# Designing a nanobody against a poly(3-hydroxybutyrate) depolymerase

The target is a Craterilacuibacter poly(3-hydroxybutyrate) depolymerase, possibly a single domain of it. The site is a largely hydrophobic surface of helices, strands and a short loop. All structures and binding effects here are computed, not measured.

Target sequence: MNEILVIRRHSLSRADAKQAAEAIAQALADEHALAYEWVDELVLHFMRSGVNGSLLLDEGQVTVRVRLGWLLIPFKSALEDAIHDYFDQHFSEH

Starting nanobody, the first lead: QVQLVESGGGLVQPGGSLRLSCAASGFTLSDYYASWVRQAPGEGFEWVSSISRSGRTKDGDSAKGRFTTSRDDAKNTLYLQMSNLQPEDTGVYYCATGRVSIFTVTEMSWGQGTQVTVSS

Predicted structure:
């Protein structure tokens, strides 16, 4: 399956994690034309050309699932690494 | 013009070997993340293997232990050495290059593909 799954533990409260996730989503909307919406209090959907995904907030954990369009399949591993690196910079230790 | 041209495909018996080439023109291949993917008849694309700008490789599950990706910077060419080929390896093999960031790939190029057929 052409999906990326990233699970990230963190020490933020759920409220702080939601605020961080929205700040990230807004930054990516501004820089990379990423559209997003909260579908409930815990789940954010996001999309751009060739990318559809979700972010789930659990207590102490964020789960990111990304489905790739066929044009991006060659780059799946690198995209997954980029997501991990981004979350290392923005979610850990705060 | 920016172009990727695959070659080296063909008909081979099970257990055989092939080396695929992907010649890049119009840009410097080593400045990009590069990958091999394949498509079997009636199926979607499957990632085979990749090489980073620094030369580090990653292999997909189907390629591990059998296929080796390499890059010759002097020839501006990407290679896929395939060994112990089996009928399920049959398909069209493509190379693709791009610059990868979070949720986006820019300066993306795909080749036109080369057919690999593994049959008795």
């Amino acid at each position: 399956m052409n999906e990326i799954l990233v699970i990230r533990r963190h020490s933020l409260s759920r409220a702080d994690a939601k605020q961080a996730a929205e700040a990230i989503a807004q930054a990516l909307a501004d820089e990379h034309a990423l559209a997003y919406e909260w579908v409930d209090e815990l789940v954010l959907h996001f999309m751009r050309s060739g990318v559809n995904g979700s972010l789930l907030l659990d207590e102490g954990q964020v789960t990111v699932r990304v489905r790739l369009g066929w044009l991006l399949i060659p780059f799946k591993s690198a995209l997954e690494d980029a997501i991990h690196d981004y979350f290392d910079q923005h979610f850990s230790e705060h | 013009q920016v172009q990727l041209v695959e070659s080296g495909g063909g008909l081979v018996q099970p257990g055989g070997s092939l080396r695929l080439s992907c010649a890049a023109s119009g840009f410097t291949l080593s400045d990009y993340y590069a990958s091999w993917v394949r498509q079997a008849p009636g199926e979607g694309f499957e990632w085979v293997s990749s090489i980073s700008r620094s030369g580090r490789t990653k292999d997909g599950d189907s390629a591990k232990g059998r296929f080796t990706t390499s890059r010759d910077d002097a020839k501006n060419t990407l290679y896929l050495q395939m060994s112990n080929l089996q009928p399920e390896d049959t398909g069209v093999y493509y190379c693709a290059t791009g610059r990868v960031s979070i949720f986006t790939v820019t300066e993306m190029s795909w080749g036109q593909g080369t057919q690999v057929t593994v049959s008795s």

Numbering is sequential along each chain, not by an antibody scheme. Replacements are always in the binder, and each design is built on and compared with the current lead.

## CDR3 and CDR1 at the hydrophobic surface

Problem: What do T to S at position 97 and F to I at position 103, both in CDR3, do?

Solution: Computed binding holds about level, and the starting design stays the lead. Position 97 grazes target F75 either way. I103 keeps target L34 but trades L28, F46 and I83 for H32 and R48.

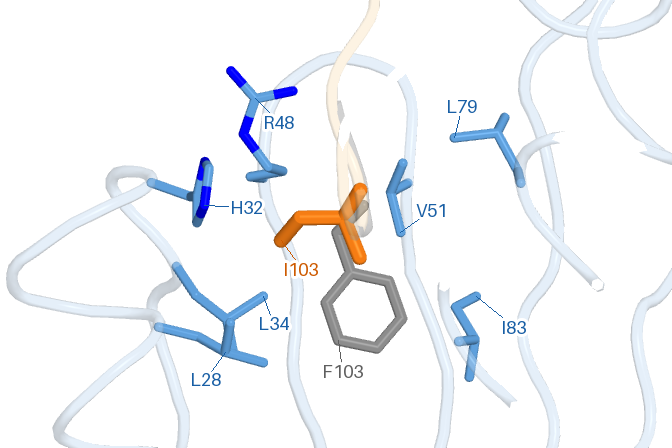
F to I at 103 near target L28, H32 and I83, with the old side chain gray, the new orange and the target blue. The close-ups each come from a single predicted structure, whose polar contacts are dashed; only those that persist from model to model count as bonds in the text.

Problem: How do Y to W at position 33 (CDR1) and V to P at position 105 (CDR3) fare?

Solution: Computed binding drops sharply, and no reliable binding mode emerges. Y33 lies against target F75 and A78, and V105 against L72, F75 and L79. A larger ring or a constrained backbone could disturb this shared patch.

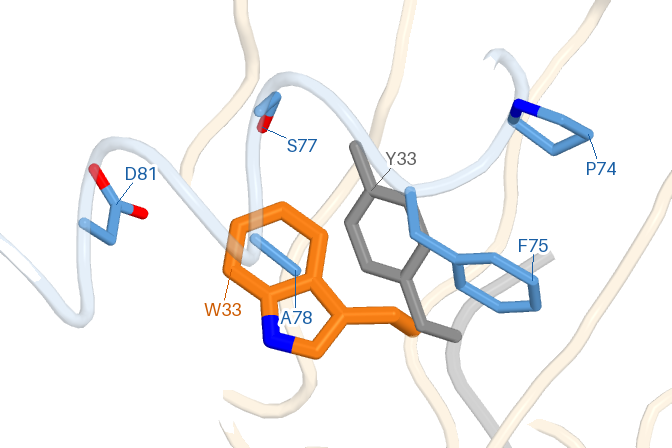
Y to W at 33 near target F75 and A78.

Problem: What about R to K at position 99 and F to L at position 103, in CDR3?

Solution: This is a better predicted binder and becomes the lead. Position 99 makes no lasting contact either way. L103 keeps target F46 and I83, exchanging L28 and L34 for V66. Leucine may fit this hydrophobic pocket more comfortably, though neither replacement is isolated.

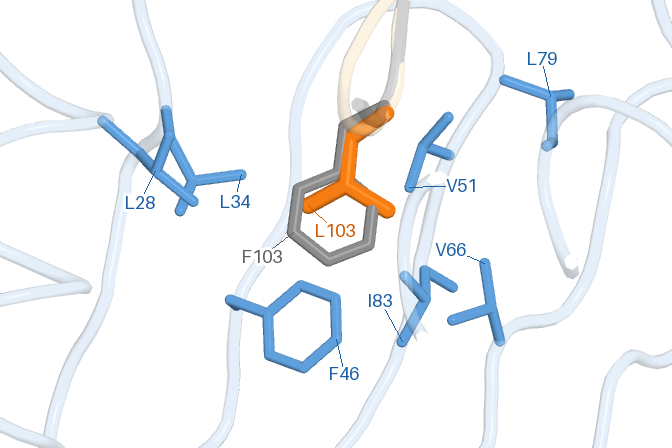
F to L at 103 near target F46, V66 and I83.

Problem: What follows from L to F at position 103 and T to V at position 104?

Solution: Predicted binding is essentially unchanged, so the lead stands. F103 adds target L28 and V64, while V104 replaces a hydrogen bond to target R48 with packing. Gains and losses may cancel.

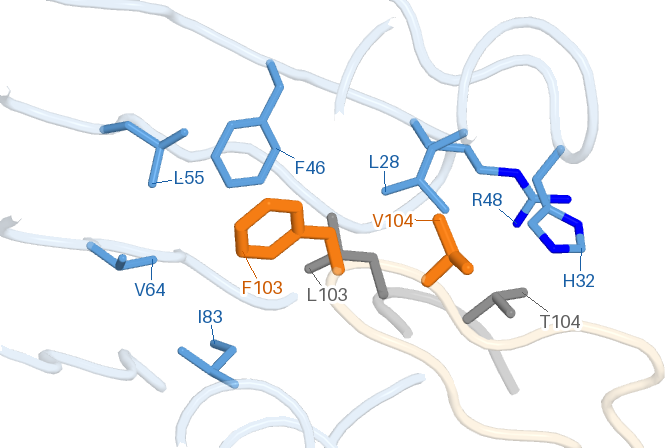
L to F at 103 and T to V at 104 near target L28, F46 and R48.

## Around the target's P74–F75 loop and adjoining helices

Problem: What do T to V at position 97 and G to A at position 98 do in CDR3?

Solution: They are expected to hurt. V97 still only skims target F75. A98 now rests on that ring, but binder V100 loses it, suggesting that the added methyl shifts CDR3.

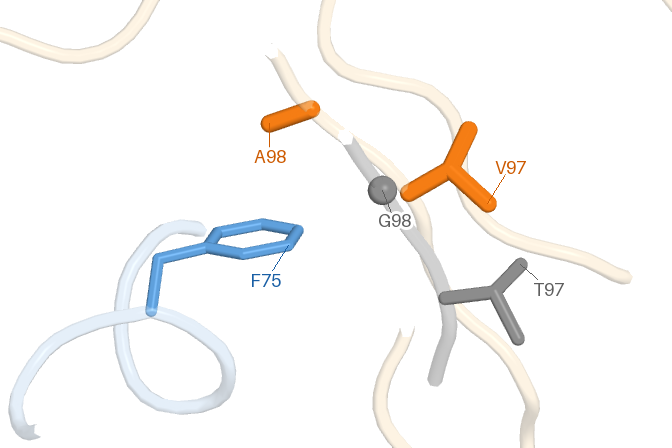
T to V at 97 and G to A at 98 beside target F75.

Problem: How do Y to S at position 33 and L to W at position 103 compare?

Solution: The pair is computed to be strongly unfavorable. S33 loses target A78 and scarcely reaches F75. W103 adds target L28 and L34, but framework W110 loses its hydrogen bond to the target's L71 backbone. A fuller pocket does not ensure a better design.

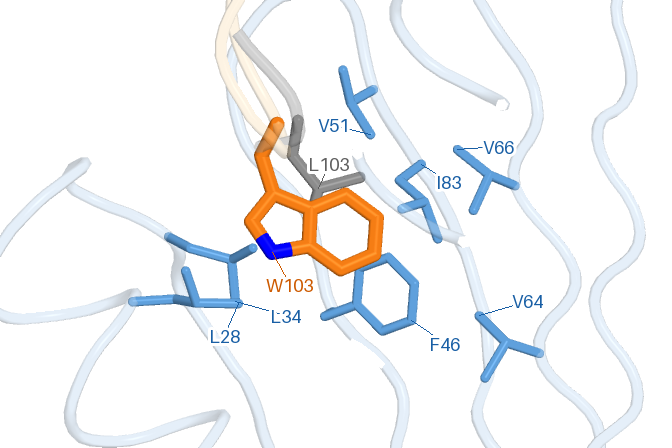
L to W at 103 near target L28, L34 and F46.

Problem: What about Y to L at position 33 and V to Y at position 100, in CDR3?

Solution: Computed binding goes down. L33 keeps target F75 but loses A78. Y100 keeps target A78 and reaches A82, abandoning F75 and L79, perhaps because it outgrows valine's niche.

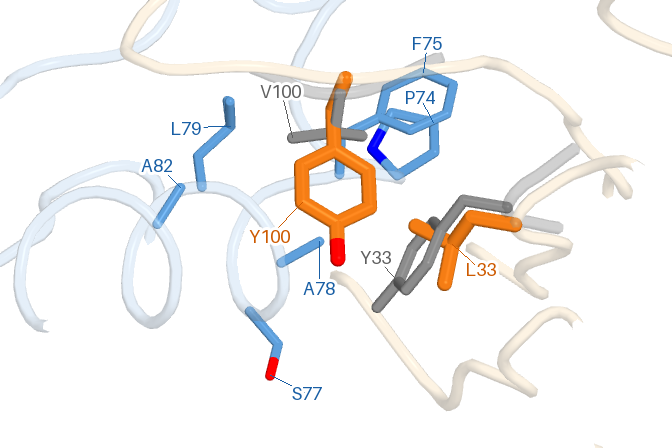
Y to L at 33 and V to Y at 100 near target F75, A78 and A82.

Problem: What happens in CDR3 with I to L at position 102 and T to E at position 106?

Solution: The pair is expected to help and is carried forward. L102 adds target I24 to L28, I83 and Y86. E106 hydrogen-bonds to target H32, where threonine had no stable partner. Either the wider packing or the polar contact could contribute.

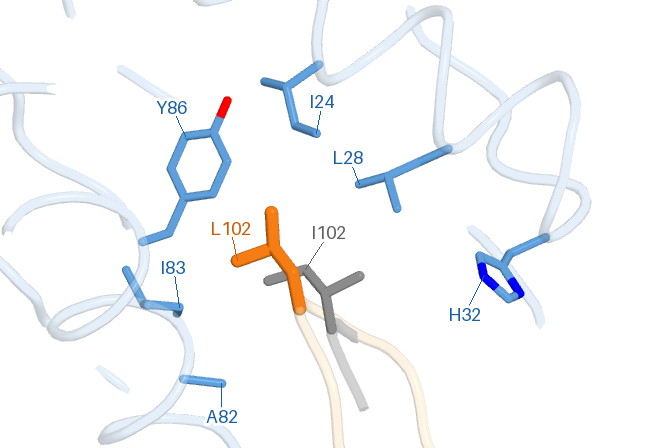
I to L at 102 near target I24, L28, I83 and Y86.

Problem: How does CDR1 take Y to W at position 33 with S to N at position 35?

Solution: The result is a much poorer predicted binder. N35 preserves serine's packing and hydrogen bond at target P74, but W33 loses target F75, and framework F45 loses target I73. The larger side chains may push the surfaces apart.

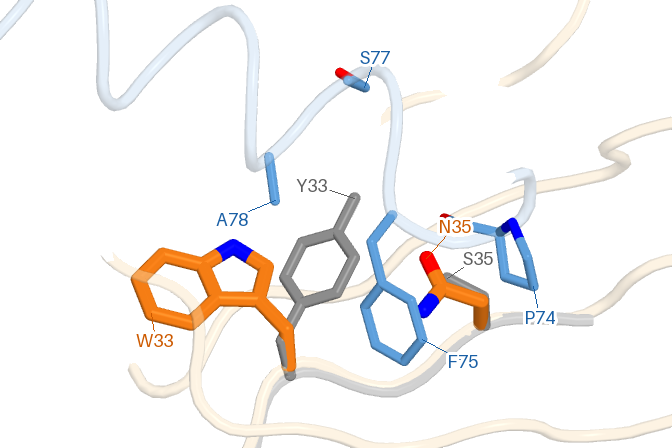
Y to W at 33 and S to N at 35 near target P74, F75 and A78.

## CDR3 near target L28, H32 and R48

Problem: What do S to G at position 101 and T to Y at position 104 do?

Solution: Computed binding goes up, giving a new lead. Position 101 only brushes target L79 and A82 either way. T104 lies against target H32 alone, whereas Y104 spans L28, H32 and R48. A broad ring plausibly suits these partners, and glycine may also ease the turn.

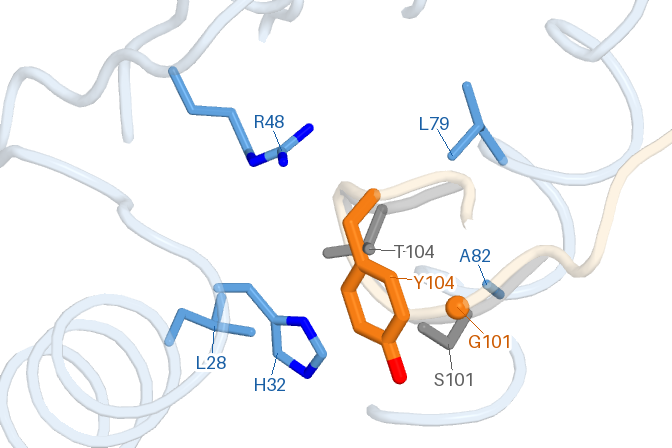
S to G at 101 and T to Y at 104 near target L28, H32 and R48.

Problem: What about Y to S at position 33 with L to Q at position 103?

Solution: This is expected to hurt greatly, and the binder's placement becomes uncertain. It removes the ring covering target F75 and A78 and puts a polar amide where leucine meets target L28, F46 and I83. Either could be costly.

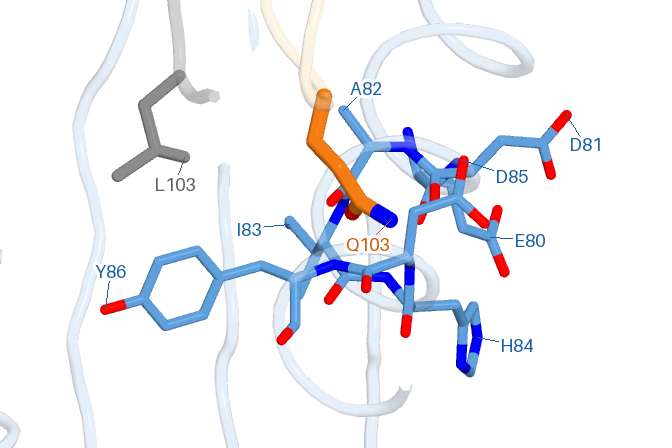
L to Q at 103, overlaid on the earlier design's pose, with target E80 through Y86.

Problem: How do V to Y at position 100 and Y to S at position 104 fare?

Solution: Computed binding falls steeply. Y100 again gives up target F75 and L79 for A82, while S104 retains only target H32. Packing thins in two places at once.

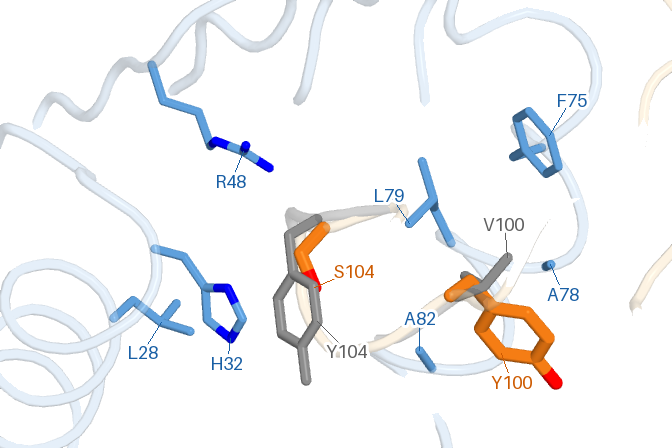
V to Y at 100 and Y to S at 104 near target H32, F75 and A78.

Problem: What follows from S to H at position 50 (CDR2) and Y to D at position 104?

Solution: The combination is computed to be highly unfavorable. D104 gains a salt bridge to target R48 and a hydrogen bond to H32, but loses L28. Position 50's faint contact moves from target P74 to S77, and binder K58 loses its bonds to target S77 and D81, possibly crowded by histidine.

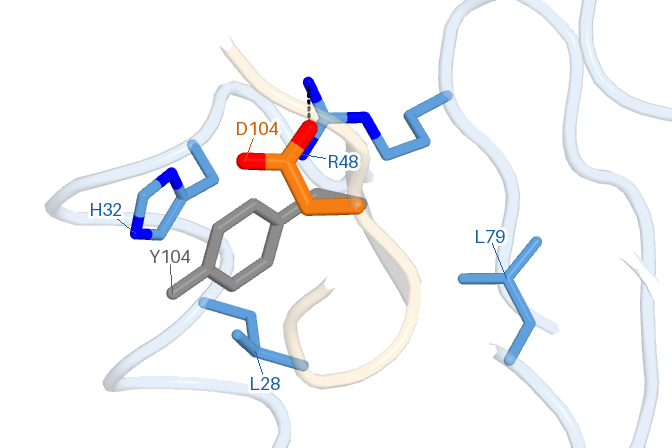
Y to D at 104 near target L28, H32 and R48.

Problem: What do G to R at position 101 and L to Y at position 103 do?

Solution: They make a far poorer predicted binder. R101 remains marginal to the interface, Y103 adds target V66, and binder Y104 loses target L28. The contacts explain little, though burying a hydroxyl could be costly.

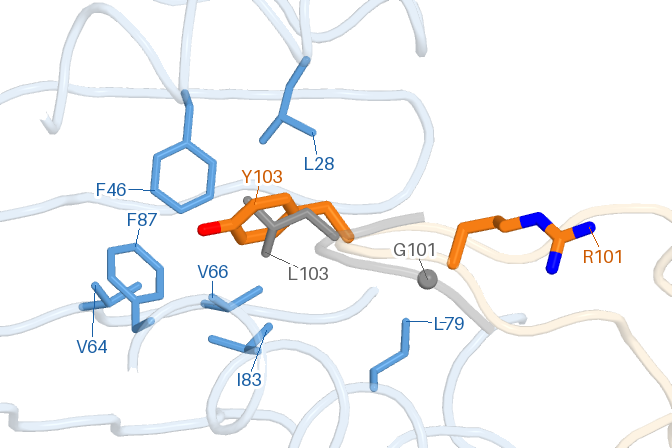
G to R at 101 and L to Y at 103 near target F46, V66 and L79.

Problem: How do Y to T at position 104 and M to P at position 108 affect CDR3?

Solution: They are expected to hurt. T104 loses target L28 and R48. P108 keeps target F75 but lacks methionine's reach to L71 and L72.

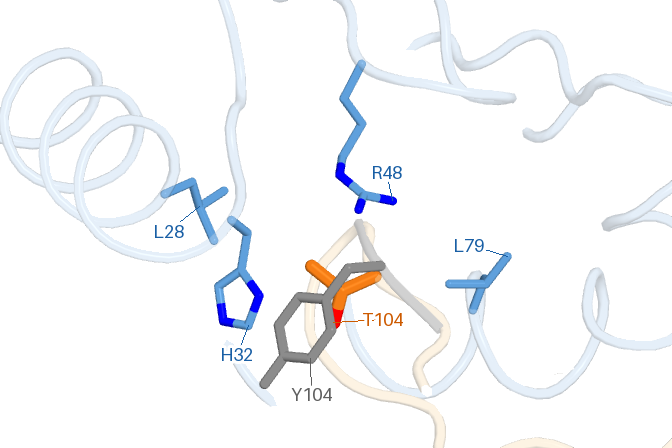
Y to T at 104 near target L28, H32 and R48.

## CDR1 and CDR2 beside target P74 and D81

Problem: What about S to A at position 35 and K to F at position 58, in CDR2?

Solution: Computed binding goes down. A35 still touches target P74 but cannot hydrogen-bond to its backbone as serine does. F58 forfeits lysine's hydrogen bond to target S77 and salt bridge to D81. A new bond from binder Y33 to target S77 apparently cannot compensate.

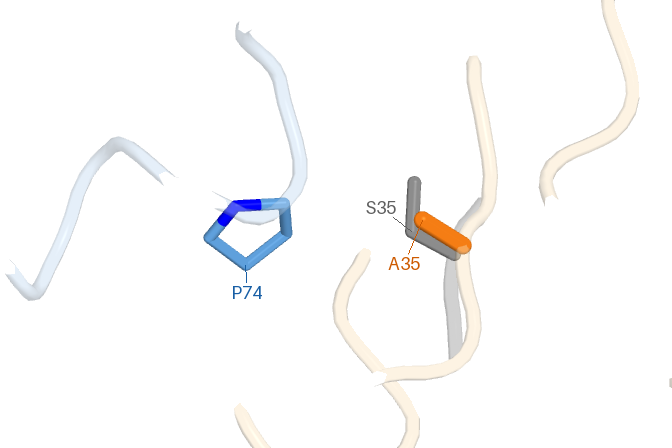
S to A at 35 beside target P74.

## What this target wants

The best design carries K99, G101, L102, L103, Y104 and E106. It is a far better predicted binder than the start, with a confidently modelled interface.

Final sequence: QVQLVESGGGLVQPGGSLRLSCAASGFTLSDYYASWVRQAPGEGFEWVSSISRSGRTKDGDSAKGRFTTSRDDAKNTLYLQMSNLQPEDTGVYYCATGKVGLLYVEEMSWGQGTQVTVSS

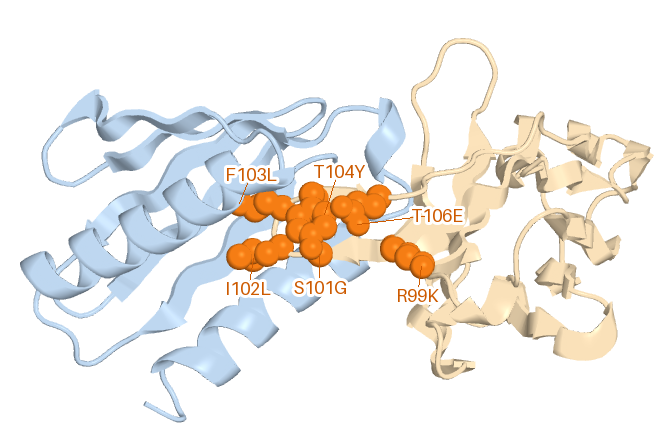
The final complex, with the target pale blue, the binder pale orange and the changed side chains as orange spheres.

Because replacements come in pairs, single-position preferences are inferences. The predictions favor leucines at binder positions 102 and 103 against target I24, L28, F46, I83 and Y86, with phenylalanine tolerated at 103 and aromatic Y104 across target L28, H32 and R48.

They also favor surrounding target F75 with binder Y33, compact V100 and V105, and flexible M108, while framework F45 and W110 cover target W70. Binder S35 and K58 supply polar anchors to the target's P74 backbone, S77 and D81.

The predictions argue against replacing Y33, enlarging positions 98 or 100, putting polar groups at 103, shrinking Y104, or introducing proline at 105 or 108.